# Refining a minibinder against a putative acetyltransferase

The target is a putative acetyltransferase from Planctomycetia.

Target sequence: MDLRSYRYDALLWFCNYVVAAFPSARLRHVFYKKFMKVKMAKGSHICSSVWFDCRSGVSIGDNSVINQRCRLDGRGGLFIGANVSVSPDVSLITADHDMQDPLCSGRNRAVTIHEHVFIGSRAVILPGVTLHRGCVVAAGSVVTRDVEAHTIVAGVPARFIKKRMDELSYTTSGARHFI

Starting minibinder: DDDEDFDFDDDDEDDEEDAKELVKAAVKFMKKRGVPGAEEMLEEFMERFDSGNPNPFEIFEEFIEEFAERLR

Co-folded model of the target and the binder:
Amino acid sequence: MDLRSYRYDALLWFCNYVVAAFPSARLRHVFYKKFMKVKMAKGSHICSSVWFDCRSGVSIGDNSVINQRCRLDGRGGLFIGANVSVSPDVSLITADHDMQDPLCSGRNRAVTIHEHVFIGSRAVILPGVTLHRGCVVAAGSVVTRDVEAHTIVAGVPARFIKKRMDELSYTTSGARHFI
Amino acid sequence: DDDEDFDFDDDDEDDEEDAKELVKAAVKFMKKRGVPGAEEMLEEFMERFDSGNPNPFEIFEEFIEEFAERLR
């Protein structure tokens, strides 16, 4: 293991085990923006105990909230829009291995989450998925395919449940600074 | 604050204070884990910040490197 790989791993460990436990959201966010290169738009918030898979590739739009114990995997690009609510214990995964490859090669595929999406607790979003504007992922769901705008999906694997009612004019507000 | 058109503020004047705060928070973590030398690292790195140094986040990266070395 060369020195660059060692430093990279040490900084990632420091992020996930030390910084994540800081009670100050401001200090966590300073570290995330500077050393994890997270693009955090106005009013966005990352709660404590959030896990990062790598040191790049994550962007978070205006007012969006990433709750406790979420996994943010930037390896394939993780793009989170404005007014998104990511409930606790959600995994947003952008890399896996190709099980049909004799070498089991790694592969990266972006996850894109458009504005006003709500993702319920303990949901898992798999690589390459787009969550379109205003869709809802119910708690505990495993999303393997794109979710259409203004729809609610649930289950393992997630399937269409119903259309989401009404226009989406709310702001998720970064003022939710519990932690 | 939309009124100002501009989200201040990557105020670079605050970078040194932010980096110092990051070191202090990390040292508290070291102390809680019983890692020897935590106070000595704190004193050393506070001095580096005060010695007319270039980029305070570069000093913090040096801190992380020394932190990692002590874990070997």
């Amino acid at each position: 293991m060369d020195l660059r790989s060692y430093r990279y791993d040490a900084l990632l460990w420091f992020c996930n085990y030390v910084v994540a436990a800081f009670p100050s959201a401001r200090l966590r966010h300073v570290f995330y923006k500077k050393f994890m290169k997270v693009k955090m738009a106005k009013g966005s918030h990352i709660c404590s105990s959030v896990w990062f898979d790598c040191r790049s590739g994550v962007s978070i739009g205006d007012n969006s909230v990433i709750n406790q114990r979420c996994r943010l995997d930037g390896r394939g690009g993780l793009f989170i829009g404005a007014n998104v609510s990511v409930s606790p214990d959600v995994s947003l995964i952008t890399a896996d291995h190709d099980m049909q490859d004799p070498l089991c090669s790694g592969r990266n595929r972006a996850v894109t989450i458009h504005e006003h999406v709500f993702i319920g607790s303990r949901a898992v979003i798999l690589p390459g998925v787009t969550l379109h504007r205003g869709c809802v992922v119910a708690a505990g769901s495993v999303v393997t395919r794109d979710v259409e705008a203004h729809t609610i999906v649930a289950g393992v694997p997630a399937r269409f449940i119903k259309k989401r009612m009404d226009e989406l004019s709310y702001t998720t507000s970064g003022a939710r600074h519990f932690i | 604050d939309d009124d100002e058109d501009f989200d201040f503020d990557d105020d670079d004047e605050d970078d040194e204070e932010d980096a110092k705060e990051l070191v202090k928070a990390a040292v508290k973590f070291m102390k809680k884990r019983g890692v020897p030398g935590a106070e000595e690292m704190l004193e050393e790195f506070m001095e580096r910040f005060d010695s007319g140094n270039p980029n305070p986040f570069e000093i913090f990266e040096e801190f992380i490197e020394e932190f990692a070395e002590r874990l070997r």

Every structure and outcome here comes from computational prediction rather than measurement.

## Trial 1

Changing the binder's Ala26 to Ser is favored by the calculation, and the variant becomes the working design. Alanine, in helix 1, rests against target Phe14, whereas serine only grazes target Phe14 and Phe22. The side chain stays small and gains a hydroxyl, but the contacts do not explain the improvement.

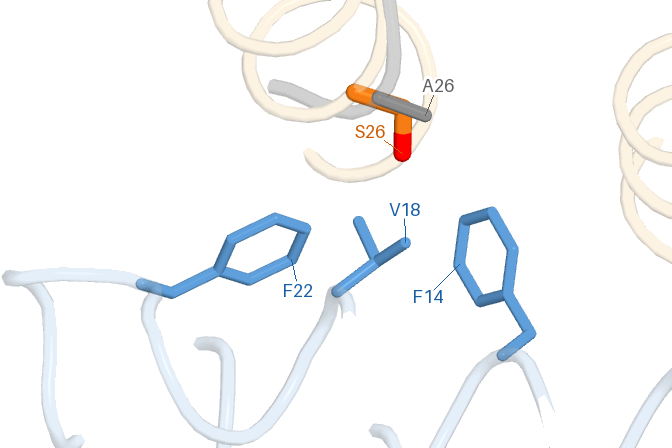
Ala26 to Ser, with the old side chain gray, the new one orange, and target Phe14, Val18 and Phe22 blue. These views use one predicted model apiece and draw its polar contacts as dashes; the discussion ignores those that don't recur across predictions.

## Trial 2

Together, Asp18 to Glu, Ser26 to Tyr and Leu71 to Arg rank far worse than the working design and are dropped. Beforehand, Asp18 forms a salt bridge with target Arg26, and Leu71 lies against target Trp13. The variant cannot be placed reliably on the target, so the cause is unclear, though tyrosine's bulk is a candidate.

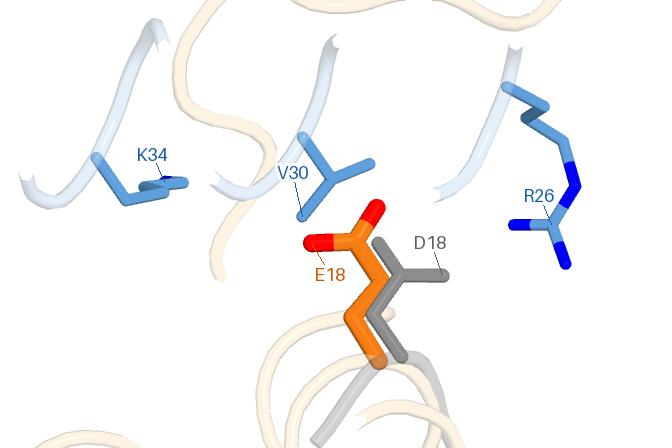
Asp18 to Glu, with target Arg26, Val30 and Lys34.

## Trial 3

Asp10 to Glu, Ser26 to Ala and Phe67 to Val come out far behind in the prediction and are discarded. Loop position 10 makes no lasting target contact either way, and alanine undoes the first replacement. In helix 3, Phe67 meets target Trp13, Phe14 and Val18, while valine merely brushes Trp13. Its share of the loss cannot be separated out.

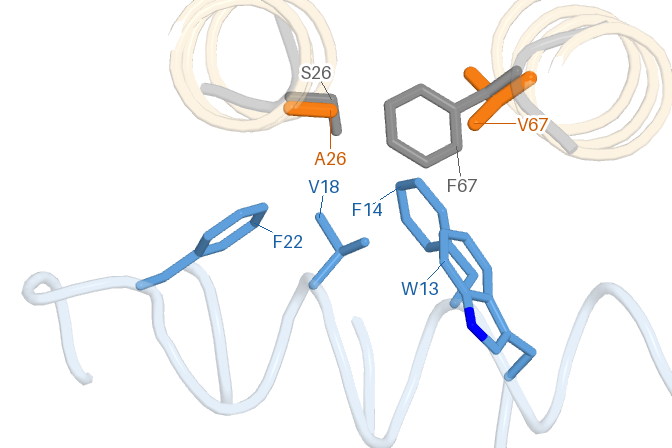
Phe67 to Val and Ser26 to Ala, with target Trp13, Phe14, Val18 and Phe22.

## Trial 4

With Ser26 to Tyr, Ile64 to Met and Leu71 to Val, predicted affinity is much lower, so the working design stands. Tyrosine presses against target Phe14, and the binder shifts. Position 64 trades target Phe14 and Phe31 for Ala10, position 71 leaves target Trp13, and binder Phe67 loses target Phe14 and Val18. Tyrosine may be displacing helix 3, though any of the replacements could contribute.

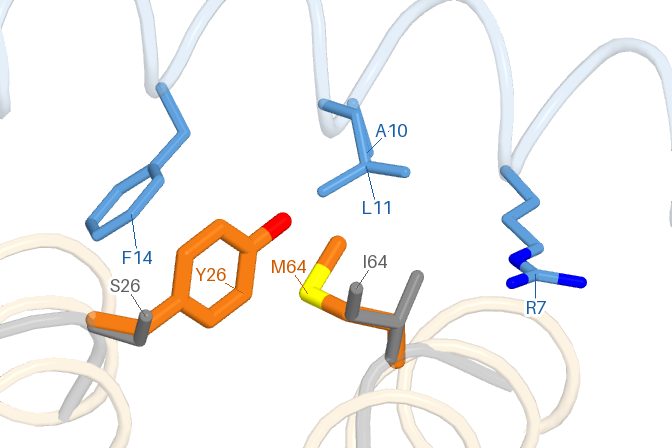
Ile64 to Met and Ser26 to Tyr, with the old binder overlaid on the new pose beside target Arg7, Ala10, Leu11 and Phe14.

## Trial 5

Ser26 to Trp alone is strongly disfavored by the calculation and is rejected. The large ring reaches target Ala10, Leu11 and Phe14, but the binder moves. Despite fresh contacts from binder Asp18 and Leu22, Glu21 loses its salt bridge to target Arg26, and Ile64 leaves target Phe14. Bulk here seems to gain local packing at the expense of the wider fit.

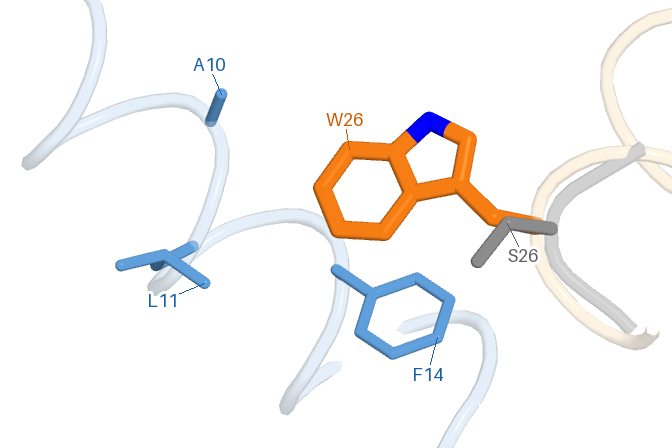
Ser26 to Trp, with the old binder overlaid on the new pose beside target Ala10, Leu11 and Phe14.

## Trial 6

Glu58 to His, Ile64 to Val and Ala68 to Tyr are jointly predicted to stabilize the complex, and all three helix 3 replacements enter the working design. Alanine only skims target Tyr6 and Ala10, whereas tyrosine settles against both and adds Trp13. Valine keeps target Leu11 and Phe14, exchanging Phe31 for Ala10, and histidine just reaches target Arg7. Fuller coverage of this hydrophobic helix face is a plausible reason, but no single replacement can take the credit.

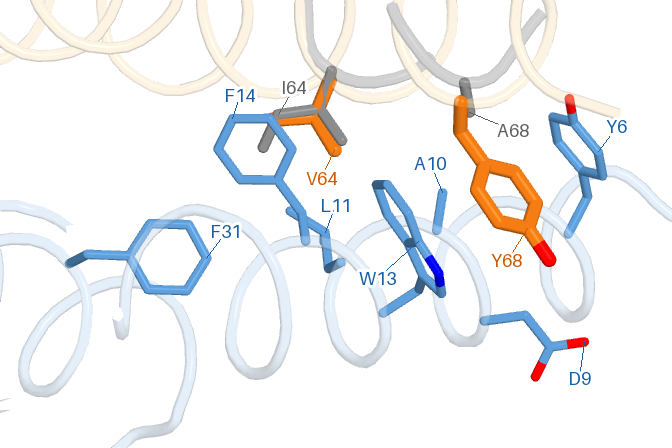
Ile64 to Val and Ala68 to Tyr, with target residues including Tyr6, Ala10, Leu11, Trp13 and Phe14.

## Trial 7

Phe29 to His leaves predicted affinity about the same, and phenylalanine stays. Both rings reach from helix 1 to target Val18, suggesting that a smaller, more polar ring can serve here.

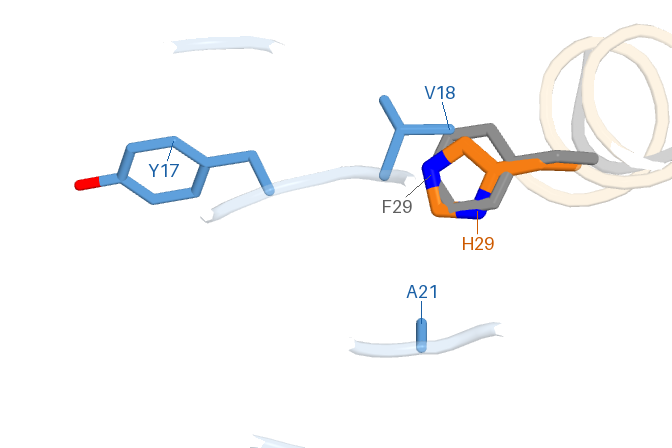
Phe29 to His, with target Tyr17, Val18 and Ala21.

## Trial 8

Phe57 to Tyr ranks about level with the working design and is not adopted. The helix 3 ring still lies against target Lys34 and Phe35, though no longer Val30. The added hydroxyl appears tolerated without bringing any advantage.

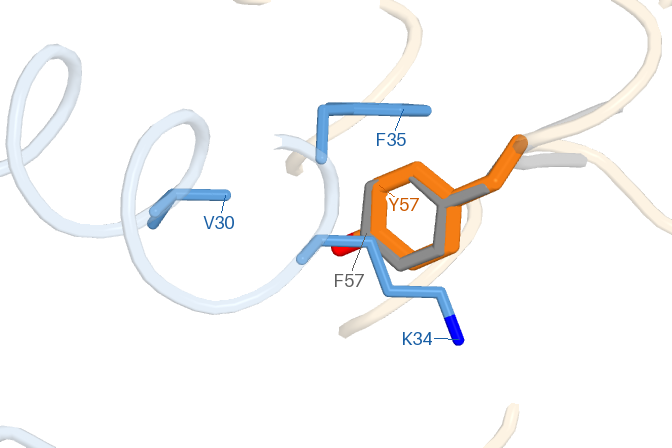
Phe57 to Tyr, with target Val30, Lys34 and Phe35.

## Trial 9

Tyr68 to Phe makes little difference to the prediction, so tyrosine remains. Phenylalanine keeps target Ala10 and Trp13 but loses Tyr6. Among other adjustments, binder Glu69 gives up its hydrogen bond to target Tyr6. The hydroxyl at position 68 seems dispensable.

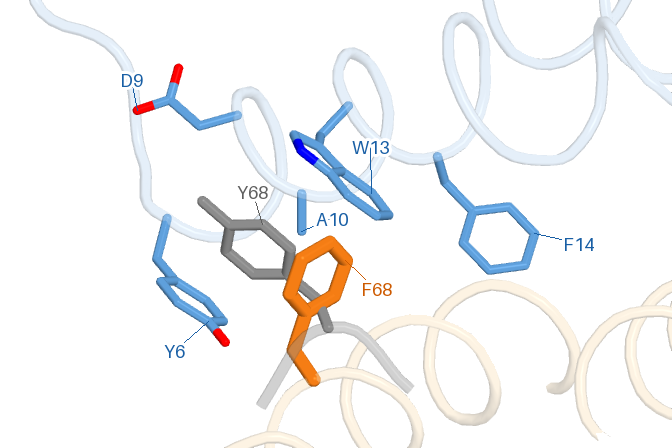
Tyr68 to Phe, with target Tyr6, Asp9, Ala10, Trp13 and Phe14.

## Trial 10

Ser26 to Asp is predicted to destabilize the complex greatly, and serine is retained. No dependable arrangement of the two proteins emerges. Serine sits beside target Phe14 and Phe22, so a likely problem is the cost of stripping water from a carboxylate among aromatic rings that cannot offset its charge.

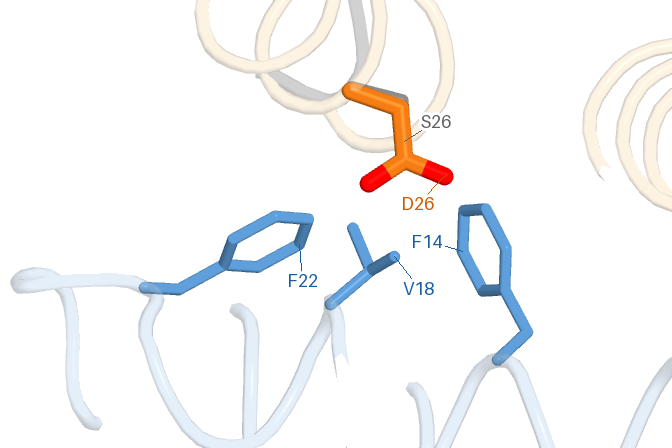
Ser26 to Asp, with the variant overlaid on the earlier pose beside target Phe14, Val18 and Phe22.

## Trial 11

Arg72 to Asn comes out roughly even in the prediction and is set aside. The binder's terminal arginine leans on target Tyr6, which the shorter asparagine hardly reaches. Binder Glu69 again loses its hydrogen bond to that residue, suggesting that neither interaction is essential.

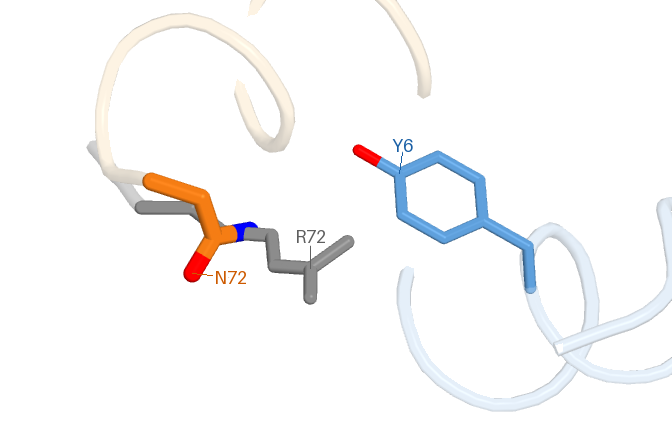
Arg72 to Asn, with target Tyr6.

## Trial 12

Phe67 to Ala comes out ahead in the prediction and joins the working design. Alanine keeps target Phe14 while giving up Trp13 and Val18. Binder Ser26, Glu61 and Glu65 gain packing against target Phe14, Leu11 and Tyr6, respectively, while binder Phe60 loses Phe14 and Arg72 loses Tyr6. Removing the ring may let the helices seat better. It is evidently unnecessary here, although the valine in trial 3 had a different shape and different neighbors.

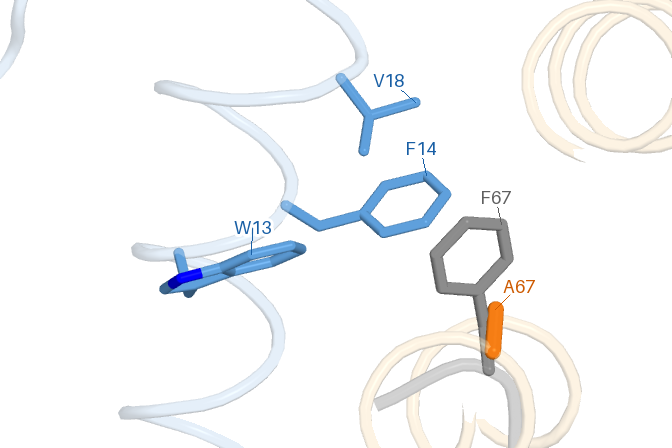
Phe67 to Ala, with target Trp13, Phe14 and Val18.

## Trial 13

The combination of Phe57 to Trp, Val64 to Thr and Ala67 to Val ranks worse and is dropped. Tryptophan preserves the contacts with target Val30, Lys34 and Phe35. Threonine loses target Ala10 and brings a hydroxyl beside Leu11 and Phe14, while Val67 adds target Trp13. Binder Ser26 and Glu61 lose their newly gained packing. Polarity at 64 or extra bulk at 57 or 67 could be responsible.

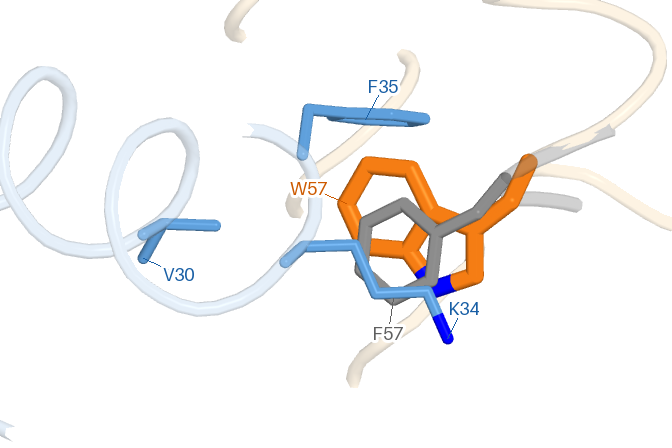
Phe57 to Trp, with target Val30, Lys34 and Phe35.

## Trial 14

After Glu4 to Ile, Glu65 to Lys and Tyr68 to Val, predicted affinity is essentially unchanged, and none is kept. Loop position 4 loses a faint contact with target Lys42. Lys65 makes no sustained target contact, and the salt bridges from binder positions 61 and 65 to target Arg7 disappear. Valine covers target Ala10, Trp13 and Phe14. Either those bridges matter little or other changes compensate.

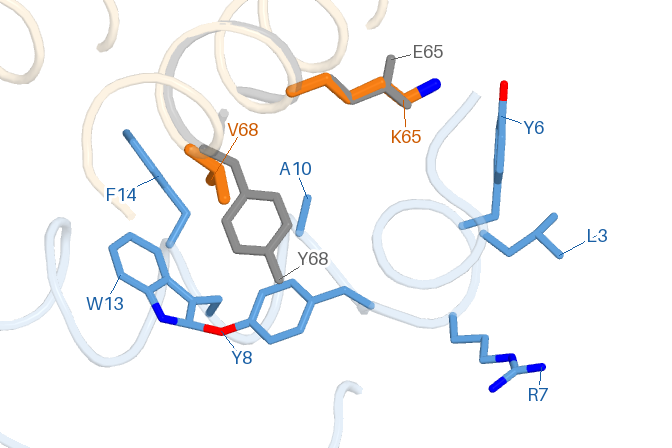
Tyr68 to Val and Glu65 to Lys, with target residues including Tyr6, Arg7, Ala10, Trp13 and Phe14.

## Trial 15

Arg33 to Lys is neutral in the calculation, and arginine stays. This helix 1 position keeps its positive charge and has no persistent target contact with either side chain.

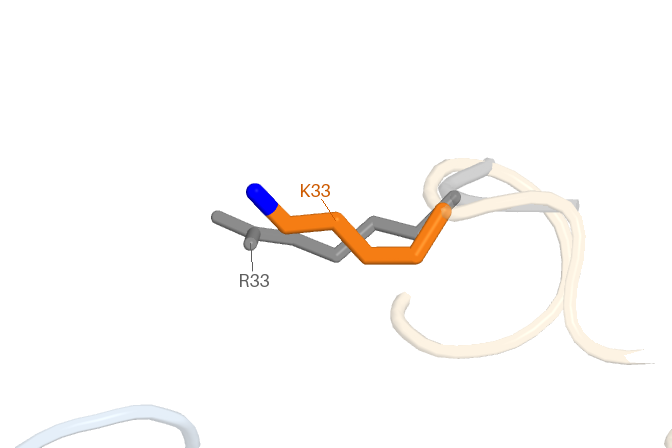
Arg33 to Lys, with no target residue near enough to draw.

## Trial 16

Leu22 to Phe in the binder lowers predicted affinity and is rejected. Leucine, in helix 1, contacts target Leu27, and phenylalanine adds target Val30 and Phe31. However, binder Asp18 and Phe57 lose Val30, and Ala67 loses target Phe14. The ring may be competing with its neighbors for the same surface.

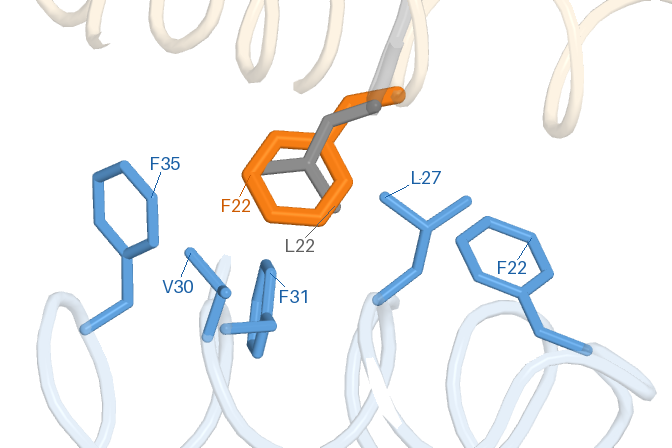
Leu22 to Phe, with target Phe22, Leu27, Val30, Phe31 and Phe35.

## Trial 17

Glu65 to Val ranks about the same, leaving the working design unchanged. Valine still lies against target Tyr6 and Arg7 but cannot form the salt bridge, while binder Arg72 gains a hydrogen bond to Tyr6. As in trial 14, negative charge here appears optional.

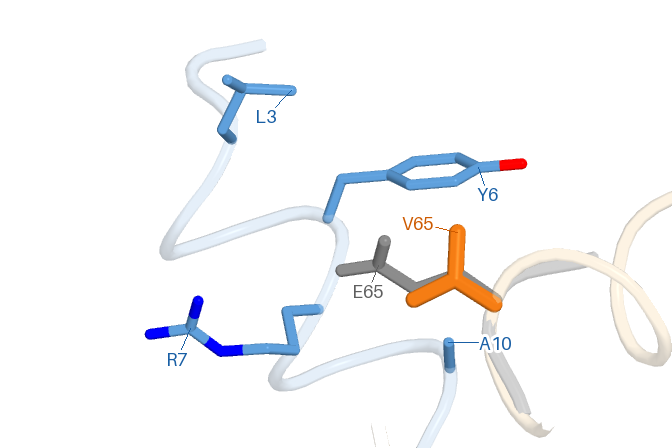
Glu65 to Val, with target Leu3, Tyr6, Arg7 and Ala10.

## What this target wants from a binder

The best design overall comes from trial 12 and ranks far better than the start. It carries Ala26 to Ser, Glu58 to His, Ile64 to Val, Phe67 to Ala and Ala68 to Tyr.

Final sequence: DDDEDFDFDDDDEDDEEDAKELVKASVKFMKKRGVPGAEEMLEEFMERFDSGNPNPFHIFEEFVEEAYERLR

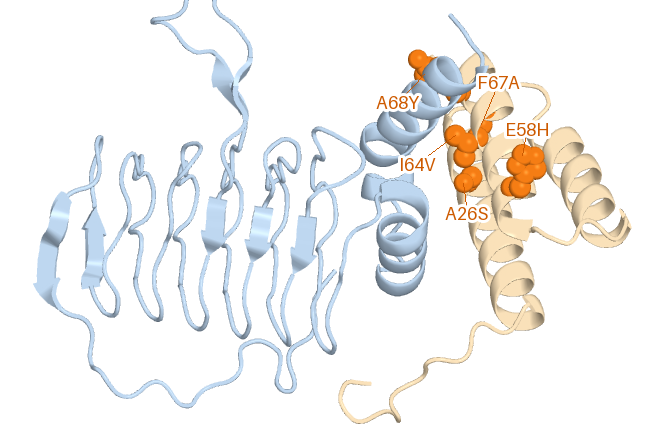
The final complex, with the target pale blue, the binder pale orange and side chains that differ from the start as orange spheres.

The predictions favor two helices covering a largely hydrophobic surface. In helix 1, Leu22, Ala25 and Phe29 meet target Leu27, Phe22 and Val18, respectively, while Asp18 and Glu21 pair with target Arg26. In helix 3, Phe57 and Phe60 cover the region around target Phe35, while Val64, Ala67, Tyr68 and Leu71 together cover target Ala10, Leu11, Trp13 and Phe14.

Around target Phe14, they favor compact, uncharged binder side chains: serine at 26, alanine at 67 and, as part of a joint change, valine at 64. They tolerate alternative rings at 29, 57 and 68, and loss of charge at 65 or 72. They disfavor a large ring or negative charge at binder position 26, and phenylalanine at binder position 22, even where the larger side chain makes extra contacts of its own.